Scientist: The target is a gamma-glutamylcyclotransferase AIG2-like domain-containing protein, with this sequence: MSSSGARHELLFSYGTLQLERVQLESFGRLLEGEEDAMPGFRRTMVEITDPEVLRKSGERFHPIVAPSGDPADEVAGKVFQVTAAELAAADLYEVADYKRVAVRLKSGKQAWVYIRA

The starting binder is a nanobody, numbered sequentially along its chain: DVQLQESGGGSVQAGGSLTLSCTASGLGVSFLIMGWYRQAPGKERELIATIYPRGGTDYKDSVQGRFIITRDNTGDNTKSTVTLQMNRLKPEDTAVYYCNTLDVVIDDQTWGQGTRVTVSS

Computed backbone of the complex, before any changes:
């Protein structure tokens, strides 16, 4: 299918964006995506120790994706084609503790991902 | 940073109504999924109503038809107010109700302080 006149950005997601309901209700369309992985990262569980955060969240642990230092580690997910406008919109609501960075995926593709700063 | 401010709640007789409100403030909050959870004493927190950025809604079966979630966003996307209209309340609706936002790109959540609702028979 033609992508004439529009450049697409690649966004890697390891979470909720993979759900079609979420894509439709947040982006207004299904996203074109492929299975991929982000090497050198690991999904770990971090204990919530701040009493106020623990009370509010109701969780003792939450997942975090961070560099592991081991190139054999990877985090599986999907790489999606998004527009520059869609990516800019995603930037508007990112939490202050996250930043958008470029990564090289297992496939060799360069993609954006949001990770904890 | 997303900031949540909840209001509403209180005590009501069975069959009555209450309205909960939650205002999310921050850059781009109108693009977040928002919703309400509740936690009854001794029970796990449960999701009861969801409203998506584009206006879709989902409800837990136990509140479907009785609760109505609605959303109003400012034009600059820096405030989003979600209202939960709770009708035909039952004693089993007694719980602390929590407003929630979900950033689907990073799977991050922000929670309100919690608002007590008590329904007496």

Where does it sit?

Colleague: Its CDR2 loop meets the target's helical Arg21, Glu25 and Ser26, and CDR1 reaches Val22 and Tyr93. CDR3 runs from the target's Gly15, Thr16 and Leu17 to the strand residues Tyr98 and Tyr114, while the framework touches Arg55 through Ser57. Every structure and binding outcome here is computed, not measured.

Scientist: Each variant edits the baseline, the best binder so far. What's the predicted outcome of glycine 28 to phenylalanine with isoleucine 106 to serine?

Colleague: A large reduction, with no reliable binding pose. In CDR3, Ile106 lies against the target's Val95, Tyr98 and Tyr114, a surface that small, polar serine probably covers poorly. But a ring replacing CDR1's Gly28, which only grazes the target, could also be responsible.

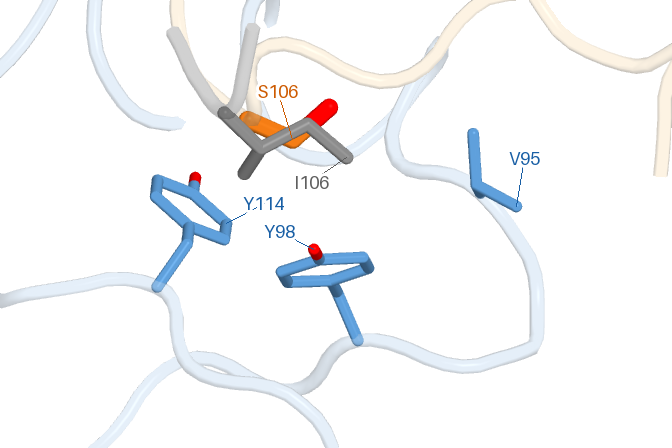
Isoleucine 106 to serine, overlaid on the earlier pose near Val95, Tyr98 and Tyr114, with the old side chain gray, the new orange and target residues blue. Only one of the repeated predictions is pictured each time, with dashes for its possible hydrogen bonds; the discussion ignores those that don't recur across predictions.

Scientist: Up, down or flat: predicted binding after valine 105 to phenylalanine?

Colleague: Up, making this the baseline. In CDR3, valine reaches only the target's Tyr114. Phenylalanine adds Leu11, Leu17, Phe27, Ala90, Tyr93 and Glu94, apparently filling a largely hydrophobic pocket. Nearby, the binder's Leu102 gains contact with the target's Thr16, and its Asp108 forms a salt bridge with Arg116.

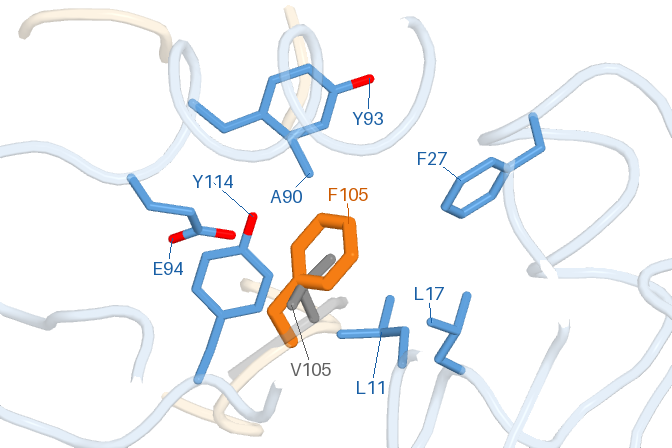
Valine 105 to phenylalanine among the target's Leu11, Leu17, Phe27, Tyr93 and Tyr114.

Scientist: Does threonine 57 to alanine improve predicted binding?

Colleague: No, it's roughly neutral, so threonine stays. This CDR2 residue's backbone hydrogen bond to the target's Arg21 fades to a slight touch, suggesting the bond contributes little.

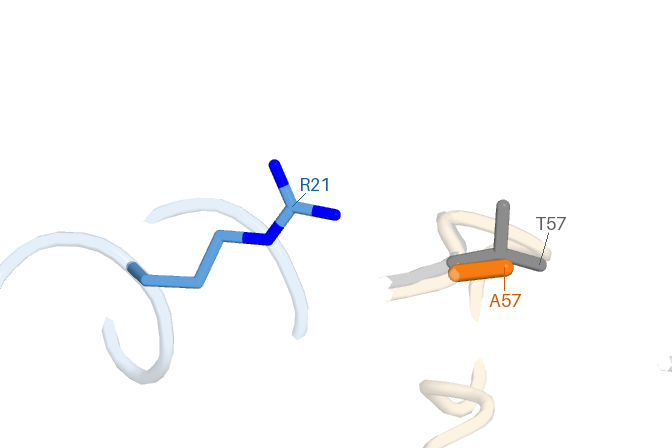
Threonine 57 to alanine beside the target's Arg21.

Scientist: Does the phenylalanine 105 to tyrosine variant represent a predicted improvement?

Colleague: No, a severe regression, without a dependable pose. Tyrosine adds only a hydroxyl, but the ring sits among the target's Leu11, Leu17 and Phe27. That pocket may lack the room, or a hydrogen-bonding partner, for it.

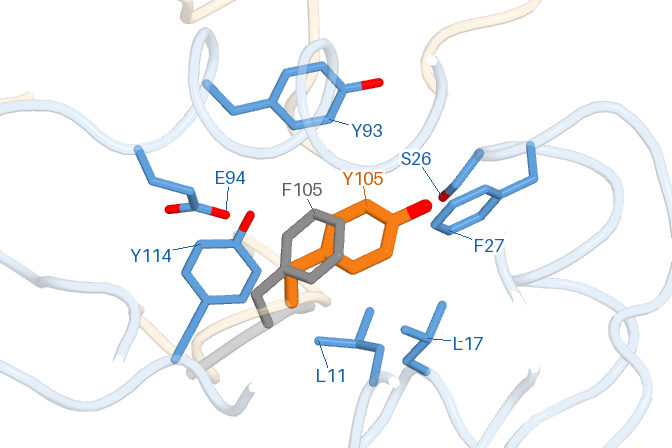
Phenylalanine 105 to tyrosine, overlaid on the earlier pose near the target's Leu11, Leu17, Phe27 and Tyr114.

Scientist: True or false: with aspartate 108 to glutamine, the binder is predicted to bind less well than the baseline.

Colleague: False; it's expected to bind about as well, and aspartate stays. This CDR3 position trades its salt bridge with the target's Arg116 for a hydrogen bond and packing with Tyr98, seemingly an even exchange.

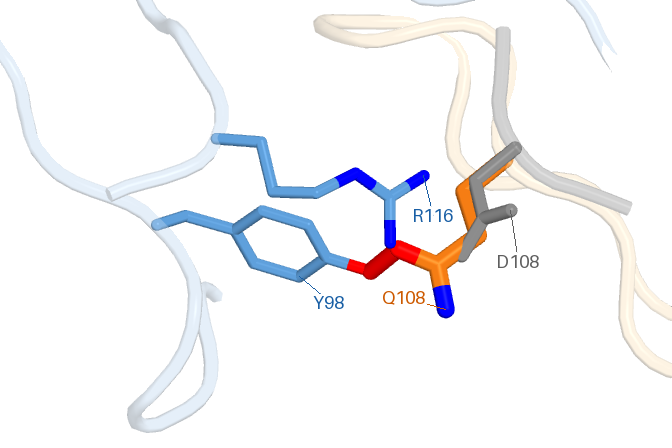
Aspartate 108 to glutamine with the target's Tyr98 and Arg116.

Scientist: How do isoleucine 33 to lysine and aspartate 103 to alanine affect the computed favourability of binding?

Colleague: It goes down. In CDR1, Ile33 rests against the target's Val22, a nonpolar contact that charged lysine loses. Alanine in CDR3 removes a negative charge near the target's Glu94 but makes no lasting contact. The lost packing may outweigh that relief, though neither edit is isolated.

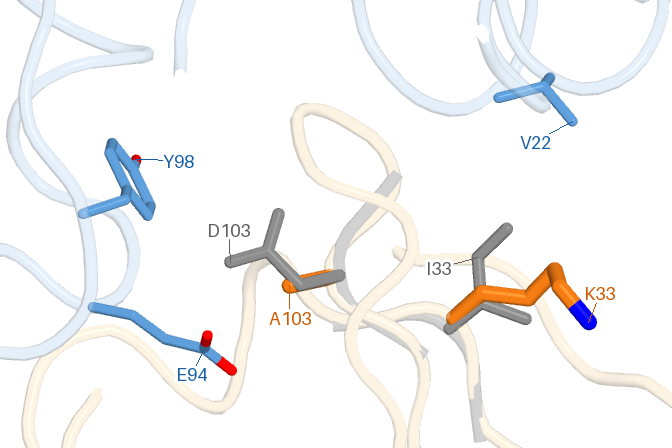
Isoleucine 33 to lysine and aspartate 103 to alanine, with the target's Val22, Glu94 and Tyr98.

Scientist: What's the predicted outcome of leucine 102 to glycine?

Colleague: A reduction. Leu102 in CDR3 touches the target's Thr16; glycine doesn't, and the binder's Val104 loses Thr16 too. Leucine may both supply packing and steady the loop.

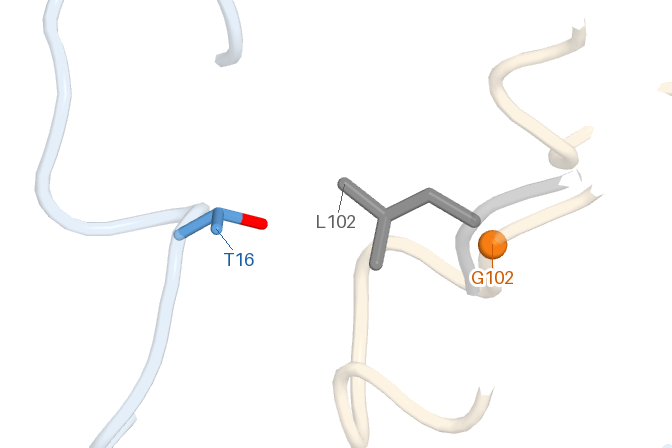
Leucine 102 to glycine beside the target's Thr16.

Scientist: Up, down or flat: modelled binding after tyrosine 52 to phenylalanine and phenylalanine 105 to lysine?

Colleague: Down. Phe52 in CDR2 keeps tyrosine's contacts with the target's Arg21 and Glu25. Lys105 hydrogen-bonds to the target's Tyr98 and Ala90 backbone but gives up Leu11, Leu17 and Phe27. That makes lysine the likelier cause, with polar bonds failing to replace hydrophobic burial.

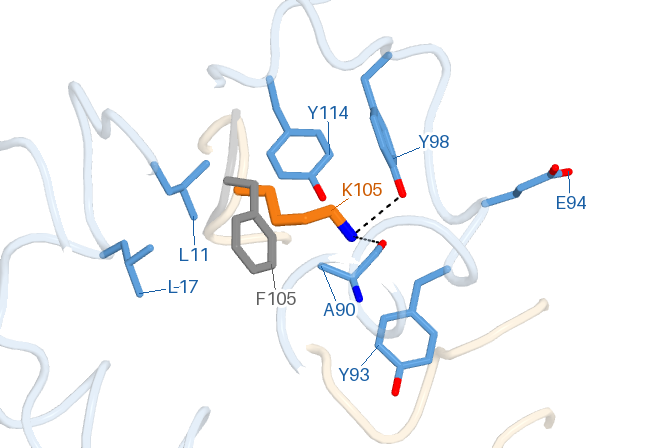
Phenylalanine 105 to lysine among the target's Leu11, Leu17, Ala90, Tyr98 and Tyr114.

Scientist: Does tyrosine 52 to leucine with phenylalanine 105 to isoleucine improve predicted binding?

Colleague: No, it makes it much worse, and the pose becomes uncertain. One ring is removed from the target's Arg21 and Glu25, another from the pocket. Both replacements are hydrophobic, so shape and reach probably matter, but either edit could be the cause.

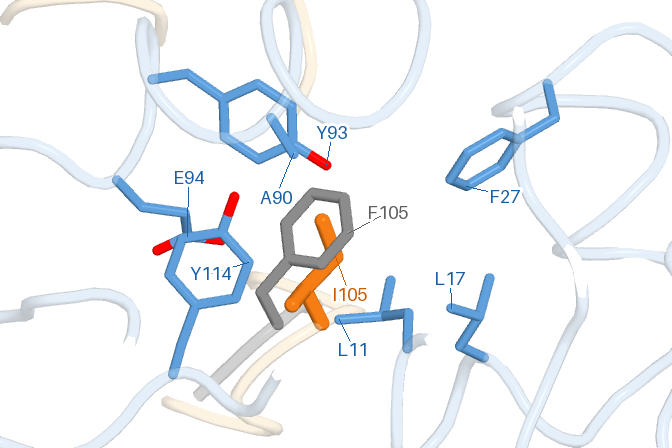
Phenylalanine 105 to isoleucine with the target's Leu11, Leu17, Phe27 and Tyr114.

Scientist: Is the variant with proline 53 to arginine and aspartate 103 to serine a predicted improvement?

Colleague: No, neither better nor worse, so the baseline stands. In CDR2, Pro53 just brushes the target's Glu25, whereas arginine contacts Ser26 and bonds to its backbone. Ser103 swaps the like-charge pairing with the target's Glu94 for a hydrogen bond to Tyr93. The binder's Arg54 loses Ser26, however, and the new bonds bring no net gain.

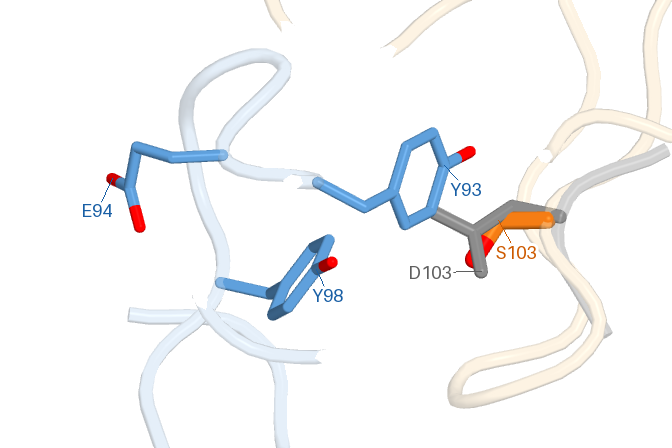
Aspartate 103 to serine near the target's Tyr93, Glu94 and Tyr98.

Scientist: True or false: isoleucine 33 to leucine with aspartate 58 to asparagine lowers predicted binding.

Colleague: True. Leucine, branched differently, hardly reaches the target's Val22, and neutral asparagine in CDR2 cannot keep the salt bridge with the target's Arg21. Either loss might explain it.

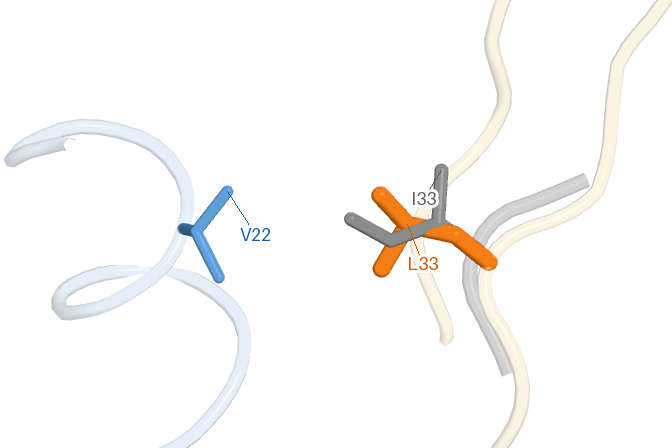
Isoleucine 33 to leucine beside the target's Val22.

Scientist: How is the computed favourability of binding affected by tyrosine 52 to lysine and aspartate 107 to glycine?

Colleague: It drops sharply, and no convincing pose emerges. In CDR3, Asp107 sits against the target's Gly15 and hydrogen-bonds to both the backbone and side chain of Thr16. Glycine has no side chain for that job, while lysine replaces a ring with a positive charge near the target's Arg21. Both could hurt.

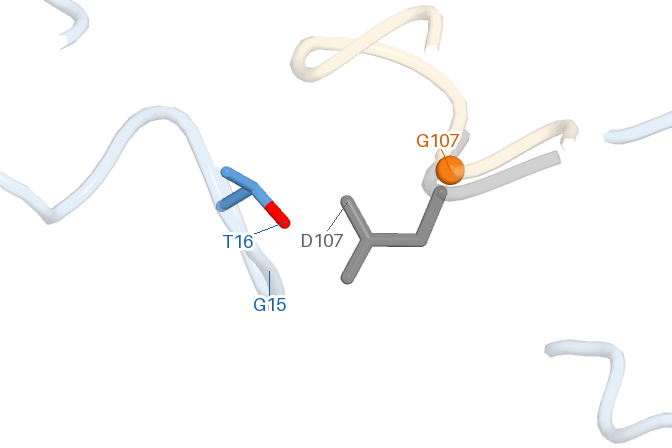
Aspartate 107 to glycine, overlaid on the earlier pose by the target's Gly15 and Thr16.

Scientist: What's the predicted outcome of glycine 56 to leucine with isoleucine 106 to asparagine?

Colleague: A large reduction, with the pose unresolved. In CDR2, Gly56 bonds through its backbone to the target's Glu25, and leucine might disturb that turn. Asparagine puts a polar amide where Ile106 meets the target's Tyr98, Tyr114 and Ile115. That echoes the serine variant, though both carry a second edit.

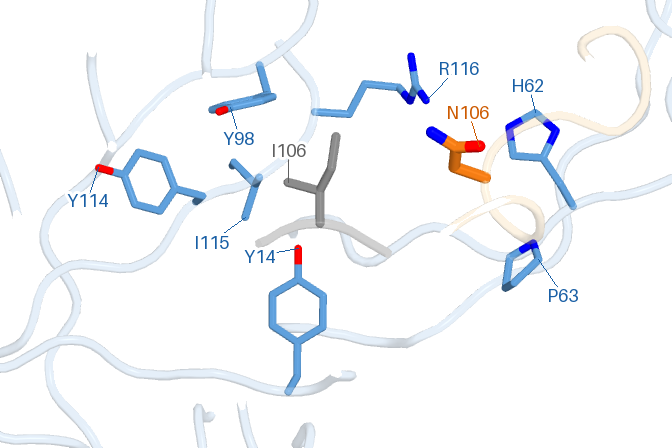
Isoleucine 106 to asparagine, overlaid on the earlier pose near the target's Tyr98, Tyr114 and Ile115.

Scientist: Up, down or flat: predicted binding after threonine 57 to lysine and isoleucine 106 to tryptophan?

Colleague: Down. Lys57 keeps the backbone bond to the target's Arg21. Trp106 gains the target's Glu94 and Val95 but loses Ile115, and the binder's framework Trp111 leaves the target's Lys56 and Ser57. The bulky ring may shift the binder, though lysine could contribute.

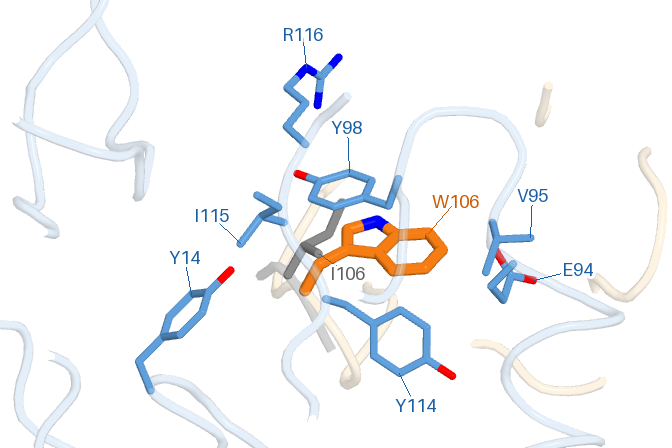
Isoleucine 106 to tryptophan among the target's Glu94, Val95, Tyr98, Tyr114 and Ile115.

Scientist: Does phenylalanine 31 to tyrosine with tyrosine 52 to arginine improve predicted binding?

Colleague: No, it makes it far worse, leaving no trustworthy pose. The first adds a hydroxyl where CDR1 meets the target's Tyr93; the second puts a positive charge near the target's Arg21. Every variant lacking a ring at 52 fares this badly, which is suggestive, but each has another edit.

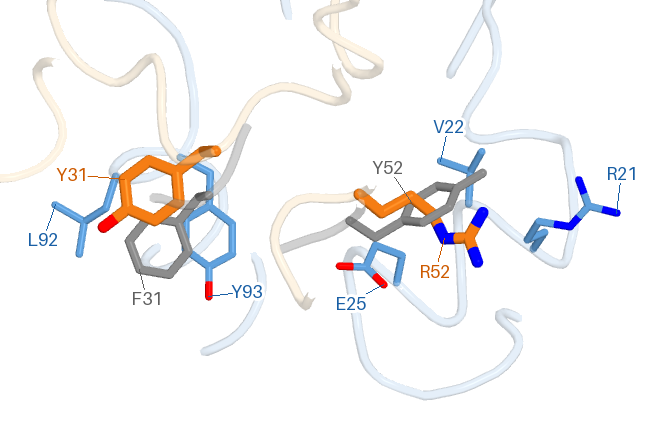
Phenylalanine 31 to tyrosine and tyrosine 52 to arginine, with the target's Arg21, Glu25 and Tyr93.

Scientist: Is the variant with glycine 56 to tyrosine and valine 104 to isoleucine a predicted improvement?

Colleague: Yes, and both edits enter the baseline. Tyr56 lies against the target's Arg21 and Glu25, where glycine offered only a backbone bond. Ile104 keeps valine's contacts with the target's Thr16 and Val22, perhaps more snugly. The binder's Arg54 and Gly55 gain backbone bonds to Glu25, while its Thr57 and Asp58 release Arg21, so that salt bridge seems replaceable. Neither edit can take sole credit.

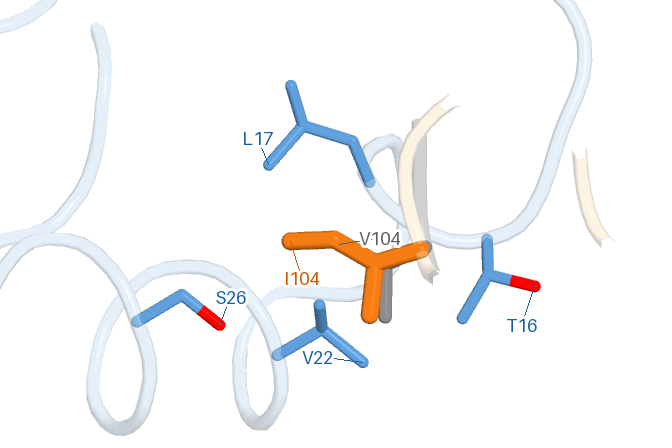
Valine 104 to isoleucine among the target's Thr16, Leu17, Val22 and Ser26.

Scientist: True or false: leucine 32 to phenylalanine with tyrosine 56 to leucine lowers predicted binding.

Colleague: True, and by a lot. In CDR1, Phe32 keeps leucine's contact with the target's Tyr93 but loses Val95. Leu56 still touches the target's Arg21 and Glu25. Such modest contact changes don't explain so large a drop.

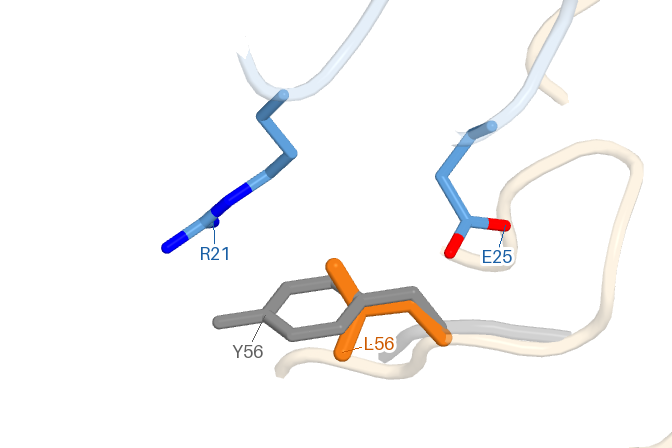
Tyrosine 56 to leucine beside the target's Arg21 and Glu25.

Scientist: How do leucine 32 to threonine and glycine 55 to threonine affect the computed favourability of binding?

Colleague: It goes up, and both join the baseline. Thr32 gives up the target's Tyr93 and Val95, while Thr55 in CDR2 keeps glycine's backbone bond to Glu25. The binder's Ser30 gains a backbone bond to the target's Ser26. CDR1 may settle better with a smaller residue at 32, but the contacts don't say which edit helps.

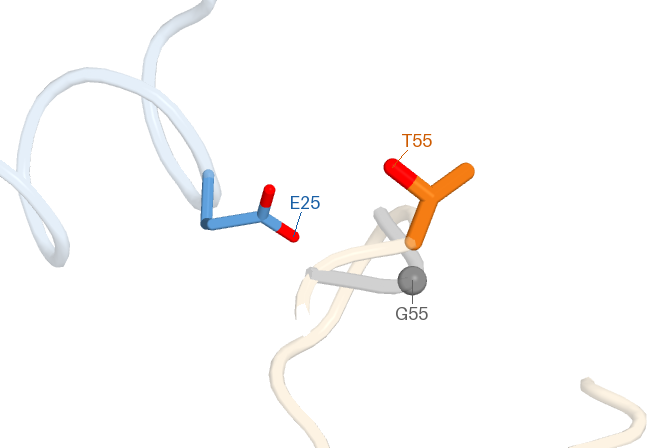
Glycine 55 to threonine beside the target's Glu25.

Scientist: What's the predicted outcome of tyrosine 56 to glycine with aspartate 107 to glycine?

Colleague: A reduction. Gly56 loses the ring's packing against the target's Arg21 and Glu25, although the binder's Thr57 and Asp58 recover Arg21. Gly107 lets go of the target's Gly15 and Thr16, and the binder's Ile104 and Phe105 both lose Leu17. This suggests Asp107 anchors CDR3, though its effect isn't isolated.

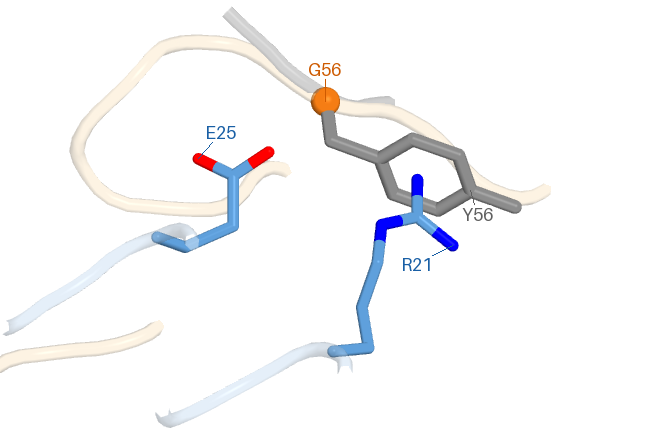
Tyrosine 56 to glycine beside the target's Arg21 and Glu25.

Scientist: Which design comes out best overall?

Colleague: The one carrying Thr32, Thr55, Tyr56, Ile104 and Phe105. It has a confidently modelled interface and is predicted to bind far better than the start: DVQLQESGGGSVQAGGSLTLSCTASGLGVSFTIMGWYRQAPGKERELIATIYPRTYTDYKDSVQGRFIITRDNTGDNTKSTVTLQMNRLKPEDTAVYYCNTLDIFIDDQTWGQGTRVTVSS

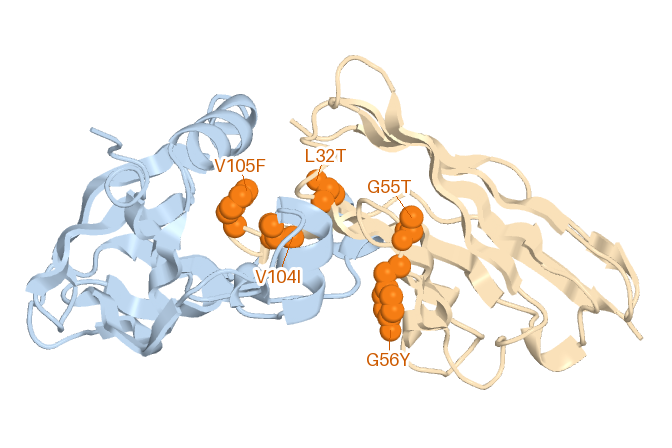
The final complex, with the target pale blue, the binder pale orange and side chains that differ from the start as orange spheres.

Scientist: So what does this target want from a binder?

Colleague: The predictions favour a largely hydrophobic CDR3. The clearest preference is phenylalanine at 105, which finally sits against the target's Leu17, Phe27, Ala90, Tyr98 and Tyr114. Leucine at 102 also beats glycine on its own. Paired edits point to isoleucine at 104 against the target's Thr16 and Val22, isoleucine at 106 against its strand tyrosines, and aspartate at 107 bonding to Thr16.

In CDR2, they favour rings at 52 and 56 against the target's Arg21 and Glu25, with backbone bonds to Glu25. In CDR1, they lean toward threonine at 32 and isoleucine at 33. Positions 57 and 108 tolerate the swaps tried, as do 53 and 103 together.

They argue against tyrosine at 105 and glycine at 102. Less certainly, they disfavour lysine or isoleucine at 105, polar or oversized residues at 106, glycine at 107, and losing the ring at 52.